# A nanobody against a gammaproteobacterial adhesin

## The starting design and its footprint

The starting design was a 116-residue nanobody modelled against an adhesin from Gammaproteobacteria, possibly a single domain of that protein. All structures and outcomes described here were computed, and none was measured in an experiment.

Target sequence: MTLFADNSVSGEYNNGGAIFAKENSTINLANVIFDSNVAGGYGGAIYSAGTNDTGAADLRVTNAVFHNNIANDGKGGAIYTINNDVYLSDDAFNNNQAYTSTSV

Starting nanobody: QVQLQESGGGLVQPGGSLRLSCAASGDVSSIKVVGWYRQSPGKQRELVATIFSNGATGHVYSVKGRFTISRENAKNAWYLQMNSLKPEDTGVYYCHAFLRGGSDSWGQGTQVTVSS

Computed backbone of the complex, before any changes:
Amino acid sequence: MTLFADNSVSGEYNNGGAIFAKENSTINLANVIFDSNVAGGYGGAIYSAGTNDTGAADLRVTNAVFHNNIANDGKGGAIYTINNDVYLSDDAFNNNQAYTSTSV
Amino acid sequence: QVQLQESGGGLVQPGGSLRLSCAASGDVSSIKVVGWYRQSPGKQRELVATIFSNGATGHVYSVKGRFTISRENAKNAWYLQMNSLKPEDTGVYYCHAFLRGGSDSWGQGTQVTVSS
């Protein structure tokens, strides 16, 4: 698949507009565009989160474009990752936005 | 910089076909991916199809099987073959290039109208 467009999740705790990855996963993406994906929380296009105890959610992205992805209440307009290895090569990022609400 | 020029739009009846062309000039070797976008009346511009410099293609579900993006390396040109056109395909079609440095370039658009 070379195209993830117009994917959304709503709500401030819903992450990864196009892809949500959790521990014990390895995501390899090449020659792909993420366009206009929206997360209510973190990672407008991709959210990838490992854990300290049970395994990484490693992410490898090559020759990709991230365009107009939005994190509505969080970080990583295009990509948010935590507790994992991330490899990004020959990627382009254009007009990705992250918005934060007032935290309590 | 890259300059893009679309052509091939027009008026066509439902079920008909059109072929859009996008010609690039300038620093064409910097182009990473070309996309066709469309903007229907009252809607936001949306991605329709993409082709990467290595030949990998993608099409949105609503046009898959009907539209085919392609390129001709010798002419620095990209095409969108549109078959089985429907009234909902009506809109302005834009050629767009993402460049390796993270910048982009848009063409001026070509009108496609699908009407009886």

Residues are numbered sequentially along each chain, without an antibody numbering scheme. The nanobody lay across several target strands and their adjoining loops. In CDR1, Lys32 formed a salt bridge with target Asp90 and hydrogen-bonded to target Asn63, while Val33 rested on target Val65. From the framework, Tyr37 hydrogen-bonded to target Asp35 and His67, and Leu47 covered target Leu3, Ile33 and Asp35.

In CDR2, Thr50 met target Ile33, and Phe52 lay over the target's Asn31, Val32 and Ile33. In CDR3, Phe98 leaned on target Val65 and Asn94, and Arg100 made another salt bridge to target Asp90.

Each design below was made from, and compared with, the parent sequence, meaning the best design up to that point. All substitutions were in the nanobody.

## CDR2 and CDR3 around target Thr2, Asn31 and Asn94

As a result of Gly58Tyr in CDR2, predicted affinity decreased sharply. The glycine's backbone had hydrogen-bonded to target Thr2, and the variant had no reliable pose. Such a close backbone approach may have left no room for an aromatic ring.

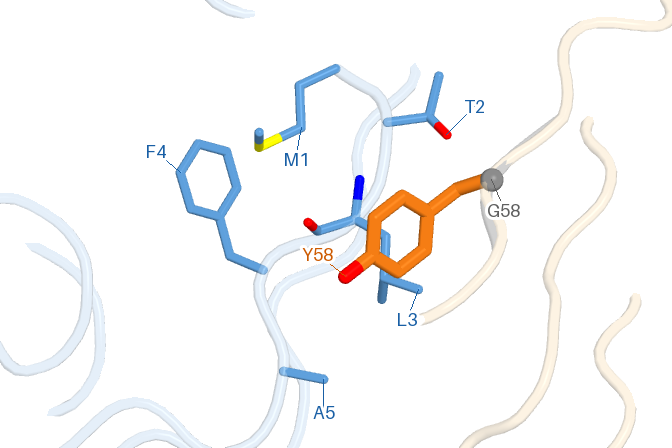
Gly58Tyr laid onto the parent's pose beside target Met1 to Ala5, with the old side chain gray, the new one orange and target residues blue. Each close-up shows one of several predicted models, with close polar atoms joined by dashes; only those that persist from model to model count as bonds in the text.

In CDR3, Gly102Lys lowered predicted binding. Gly102 had made a backbone hydrogen bond to target Asn94, whereas the lysine design could not be placed with confidence. A long, charged side chain may have been hard to accommodate there.

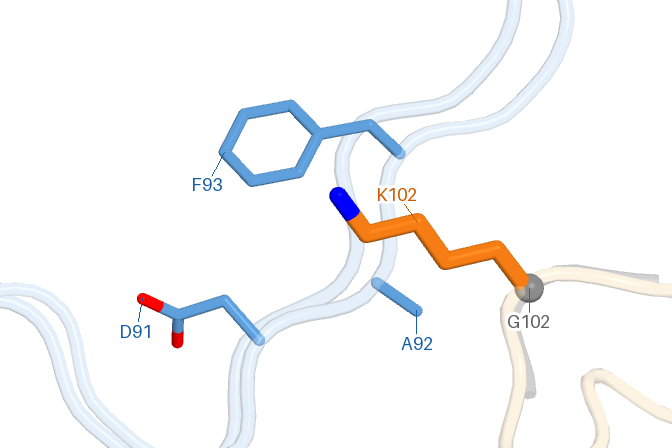
Gly102Lys laid onto the parent's pose near target Asp91, Ala92 and Phe93.

Ala56Leu in CDR2, together with Asp104Ser in CDR3, left the nanobody predicted to bind more tightly. Ala56 had only grazed target Thr2 and Asn31, while the longer leucine settled against Asn31. Ser104 kept the aspartate's light touch on target Asn94 but not on His67. The nanobody's Tyr37 and His96 gained packing against that histidine, and Phe52 lost its packing on target Ile33. Added nonpolar surface or the removal of a charge could each have helped, and both substitutions were carried forward.

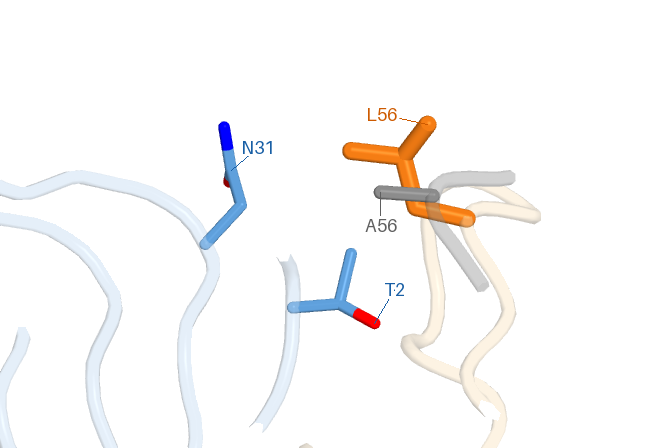
Ala56Leu beside target Thr2 and Asn31.

When Asn54His was introduced in CDR2, the modelled complex was much weaker. The asparagine had hydrogen-bonded to target Asn31, and no dependable pose emerged with histidine. Its ring is bulkier and presents its polar atoms differently, which may have suited this loop poorly.

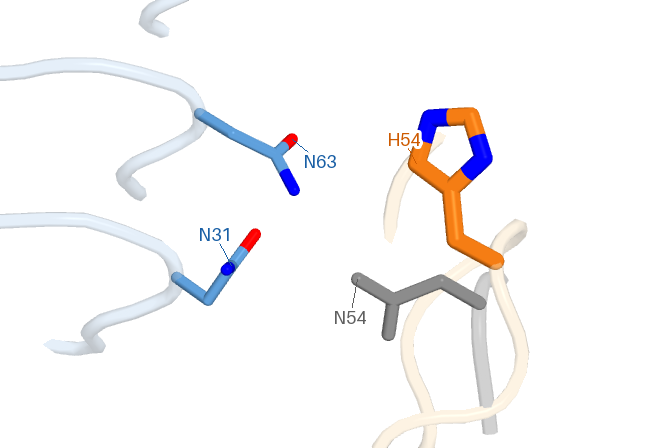
Asn54His near target Asn31 and Asn63.

For Gly102Ser, predicted binding moved in neither direction to any real extent. Serine preserved the backbone hydrogen bond to target Asn94 and added a hydrogen bond to the backbone of target Phe93. That bond may only have replaced one to water. The parent kept its glycine.

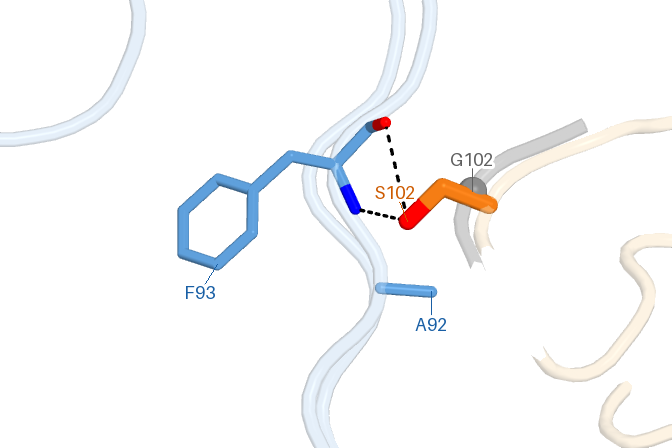
Gly102Ser beside target Ala92 and Phe93.

As a result of Gly102Phe, computed affinity decreased. The ring lay against target Phe93, but the backbone hydrogen bond to target Asn94 disappeared. Taken with the lysine and serine designs, this suggested that only a small residue let the loop keep its backbone contact.

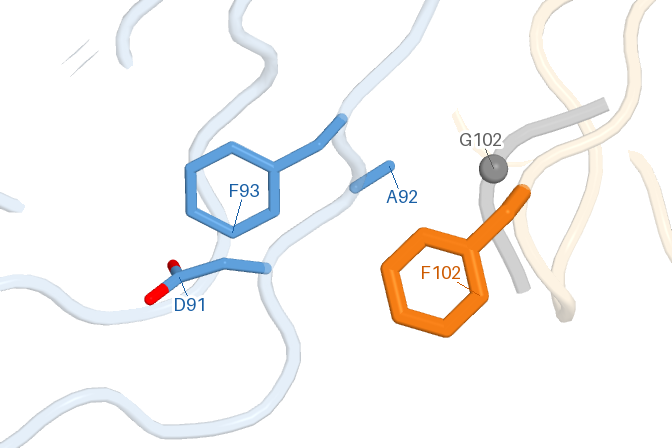
Gly102Phe beside target Asp91, Ala92 and Phe93.

At the nearby CDR3 position, Ser104Asn lowered predicted binding steeply. Serine had only brushed target Asn94, yet the asparagine design had no trustworthy pose. The contacts did not explain this, and size alone seemed insufficient, since the similarly sized aspartate had been accommodated in the starting design.

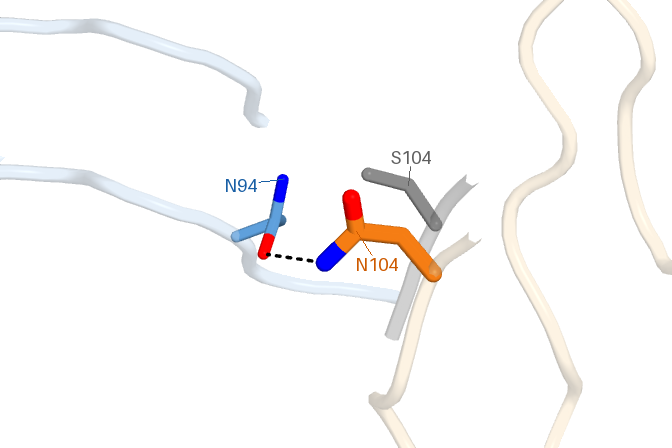
Ser104Asn near target Asn94.

Leu56Ser in CDR2 left the nanobody predicted to bind less tightly. Leucine's packing against target Asn31 dwindled to a glancing contact. Because alanine had also fallen short of that residue, the result suggested that leucine's reach was useful in itself.

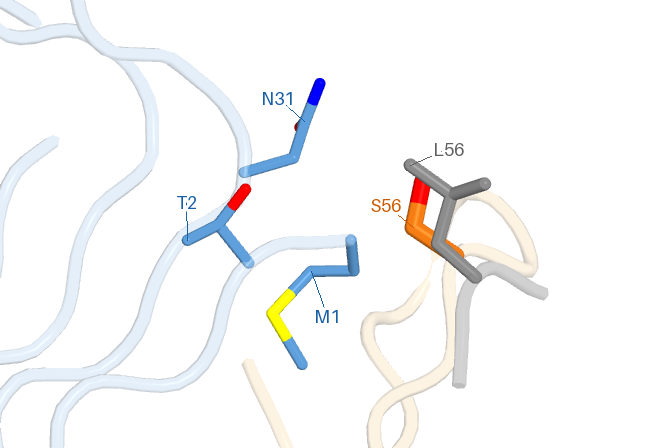
Leu56Ser near target Met1, Thr2 and Asn31.

## CDR1 and CDR3 around target Val65 and Asp90

When Lys32Ile in CDR1 and Phe98Val in CDR3 were introduced together, the predicted complex was far weaker, with no reliable pose. Lys32 had bound target Asp90 through both side chain and backbone, hydrogen-bonded to target Asn63, and laid its chain along target Asn63, Val65 and Ala92. Phe98, in this parent, had covered target Ile33, Val65 and His67. Isoleucine could supply none of lysine's polar bonds, but this design alone could not separate the substitutions.

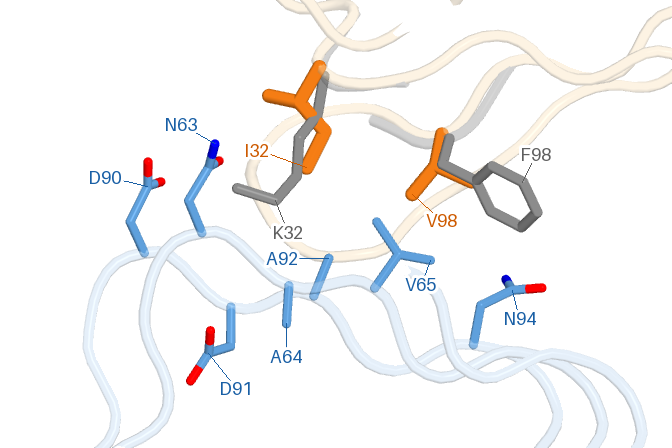
Lys32Ile and Phe98Val laid onto the parent's pose near target Asn63, Val65, Asp90, Ala92 and Asn94.

For Val33Ala in CDR1 paired with Ser104Asp, the direction of predicted binding was downward. Alanine lost valine's hold on target Val65, while Asp104 pressed more closely on target Asn94 than serine had. The nanobody's Thr57 and Gly58 lost their backbone bonds to target Thr2, and Lys32 lost its packing on target Asn63. New contacts from Thr50 and Phe52 to target Met1, and from Phe52 to target Ile33, evidently did not compensate. Either the lost hydrophobic contact or the restored charge could have been responsible.

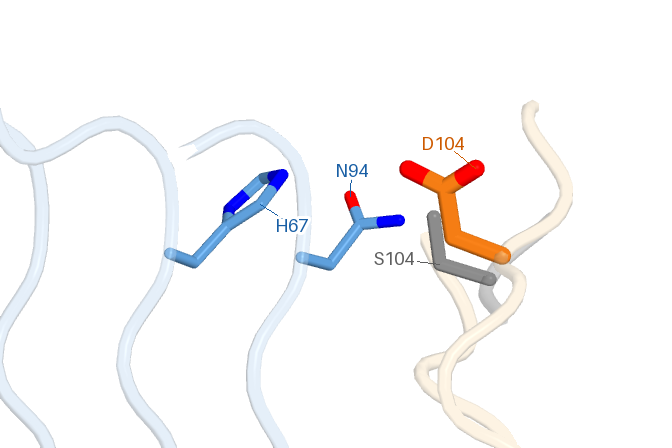
Ser104Asp near target His67 and Asn94.

As a result of Lys32Val combined with Ser104Glu, predicted affinity decreased greatly. No credible pose remained. Valine could not reproduce lysine's bonds to target Asp90 and Asn63, and glutamate put a longer, charged side chain where serine had skimmed target Asn94. Both designs lacking Lys32 had now fared badly, although each carried a second change.

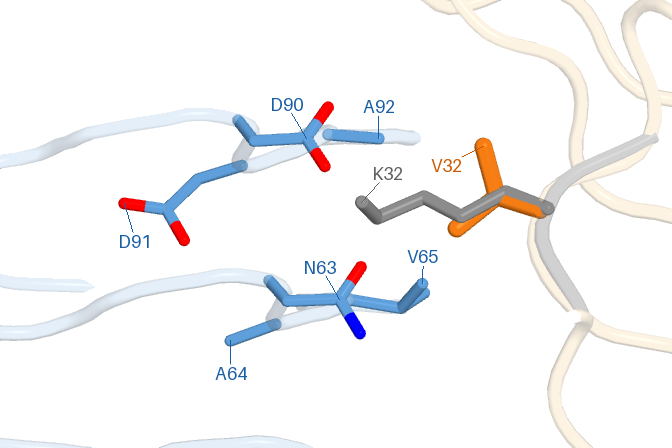
Lys32Val laid onto the parent's pose near target Asn63, Val65, Asp90 and Ala92.

## Position 98 and the target's Val65 patch

In CDR3, Phe98His with Leu99Tyr lowered predicted binding. The nanobody adopted a different pose, in which His98 met target Leu3 instead of Ile33, Val65 and His67. Leu99 had lightly touched target Ala92, whereas Tyr99 found no stable partner. A more polar ring at 98 or a larger one at 99 may have unsettled the original arrangement.

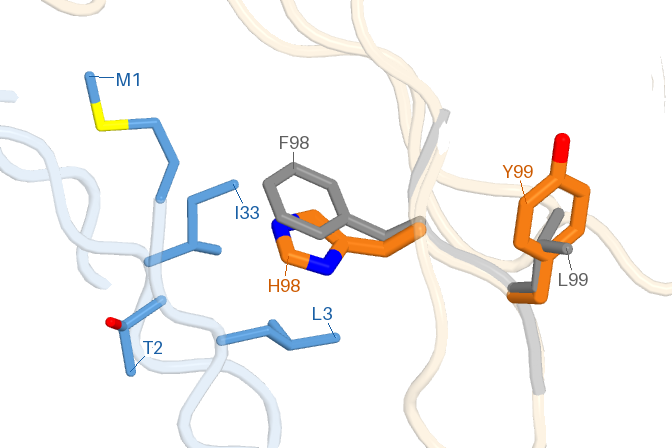
Phe98His and Leu99Tyr near target Met1, Thr2, Leu3 and Ile33, with the parent laid onto the new pose.

Phe98Tyr left the nanobody predicted to bind far less tightly. The phenylalanine's contacts with target Ile33, Val65 and His67 gave way to an uncertain pose. Since the only addition was a hydroxyl, the site probably lacked either room or a hydrogen-bond partner for it.

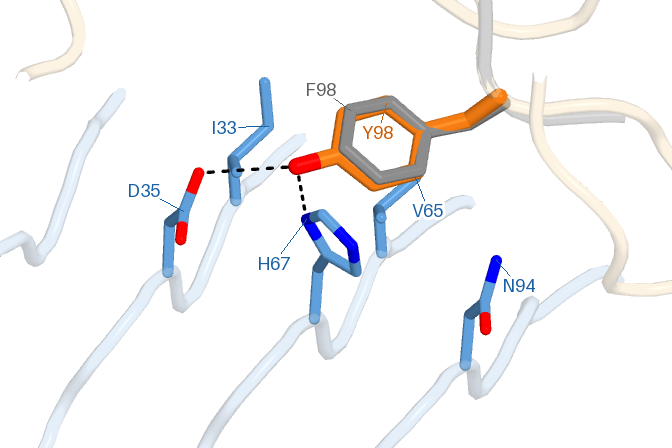
Phe98Tyr near target Ile33, Asp35, Val65, His67 and Asn94.

When Phe98Val was introduced alone, the modelled complex was tighter. Valine stayed on target Val65 and exchanged target Ile33 and His67 for Asn94. Lys32 shifted its packing from target Asn63 to Asp91, and Thr50 and Phe52 reached target Met1. A compact hydrophobic residue apparently let the surfaces settle together better, and this design became the parent sequence.

The gain came despite the loss of hydrogen bonds from Asn54 to target Asn31 and from Thr57 to target Thr2, so neither seemed essential. It also pointed to Lys32Ile as the likely problem in the earlier pairing with Phe98Val.

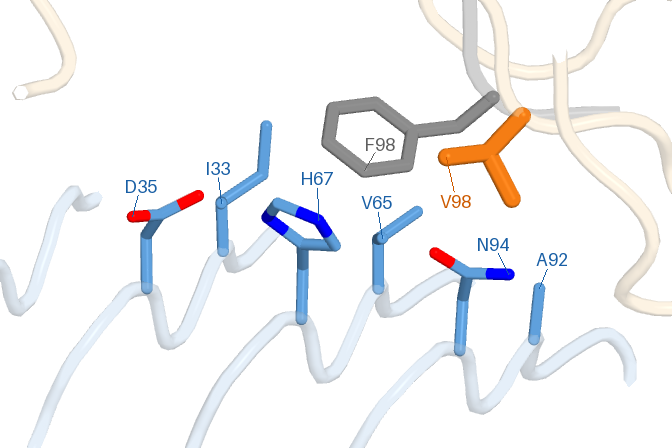
Phe98Val near target Ile33, Asp35, Val65, His67, Ala92 and Asn94.

For Gly58Arg in CDR2 together with Val98Tyr, predicted binding went steeply downward. Gly58 had by then only skirted target Met1 and Leu3, Val98 had rested on target Val65 and Asn94, and the variant could not be reliably positioned. Tyrosine at 98 had already been harmful alone, so arginine's share remained unknown.

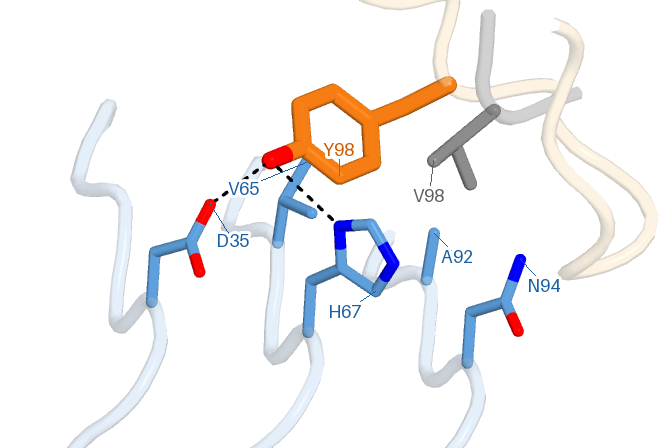
Val98Tyr near target Asp35, Val65, His67, Ala92 and Asn94.

As a result of Val98Asn, computed affinity decreased markedly. Valine's contacts with target Val65 and Asn94 were replaced by no dependable pose. Asparagine is close to valine in size, so the likely cost was burying a polar amide against Val65. Only the nonpolar phenylalanine and valine had supported the original binding arrangement from this position.

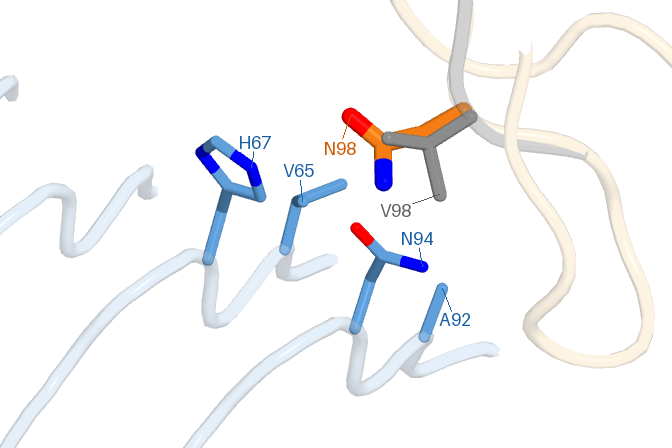
Val98Asn laid onto the parent's pose near target Val65, His67, Ala92 and Asn94.

## CDR2 over target Met1 and Ile33

Within CDR2, Thr57Ala raised predicted binding. Threonine and alanine both made only marginal contact with target Met1. Elsewhere, Phe52 moved from target Val65 to Asn63, and Thr50 lost its packing on target Met1. These contacts did not clearly explain the gain, although removing a branched side chain may have eased the loop's fit. Ala57 joined the parent sequence.

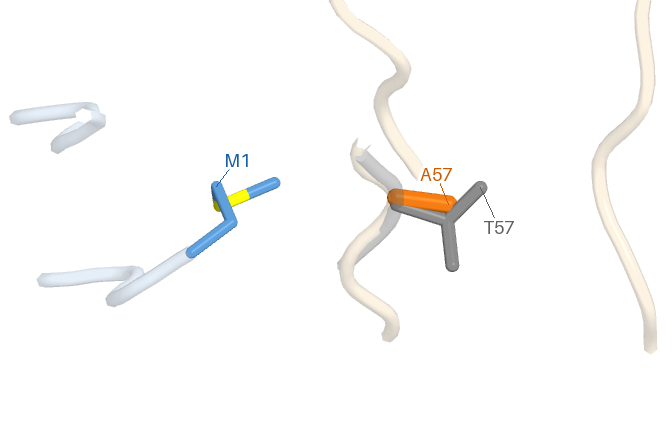
Thr57Ala beside target Met1.

Thr50Phe with Phe52Thr left the nanobody predicted to bind much less tightly, without a convincing pose. Thr50 had sat against target Leu3 and Ile33, while Phe52 had spanned target Met1, Asn31, Val32, Ile33 and Asn63. The exchange may have crowded the first site, uncovered the second, or both.

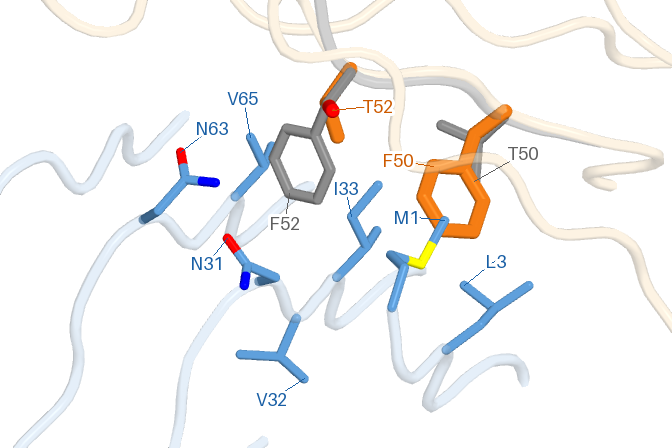
Phe52Thr and Thr50Phe laid onto the parent's pose near target Met1, Leu3, Asn31, Val32, Ile33, Asn63 and Val65.

## The resulting interface

The best design overall carried Ala56Leu, Thr57Ala, Phe98Val and Asp104Ser. Its predicted binding was far better than that of the starting design, and its interface was modelled with moderate confidence.

Final nanobody: QVQLQESGGGLVQPGGSLRLSCAASGDVSSIKVVGWYRQSPGKQRELVATIFSNGLAGHVYSVKGRFTISRENAKNAWYLQMNSLKPEDTGVYYCHAVLRGGSSSWGQGTQVTVSS

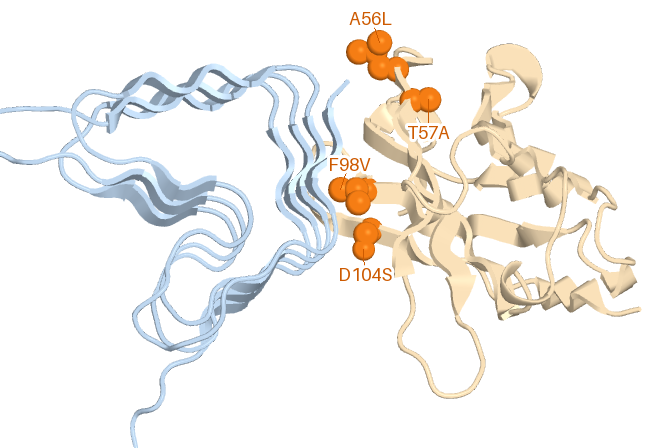
The whole final complex, with the target pale blue, the nanobody pale orange and the side chains that differ from the start as orange spheres.

The predictions favored a hydrophobic contact at target Val65, supplied by Val33 and a compact nonpolar residue at 98, with Lys32 alongside to bind target Asp90 and Asn63. Over the target's Met1, Leu3 and Asn31 to Ile33, they favored a small Thr50, a broad Phe52, a leucine at 56 and an alanine at 57. Tyr37 and Leu47 covered target Asp35, and Tyr37 and His96 met target His67, although these framework and CDR3 contacts were never varied. Near target Asn94, glycine or serine at 102 preserved the backbone hydrogen bond, and Ser104 added a bond in the final model.

The predictions disfavored large side chains at 58 and 102, tyrosine or asparagine at 98, histidine at 54, serine at 56 and asparagine at 104. On evidence from paired substitutions, they also argued against replacing Lys32 with a branched hydrophobic residue or exchanging the residues at 50 and 52.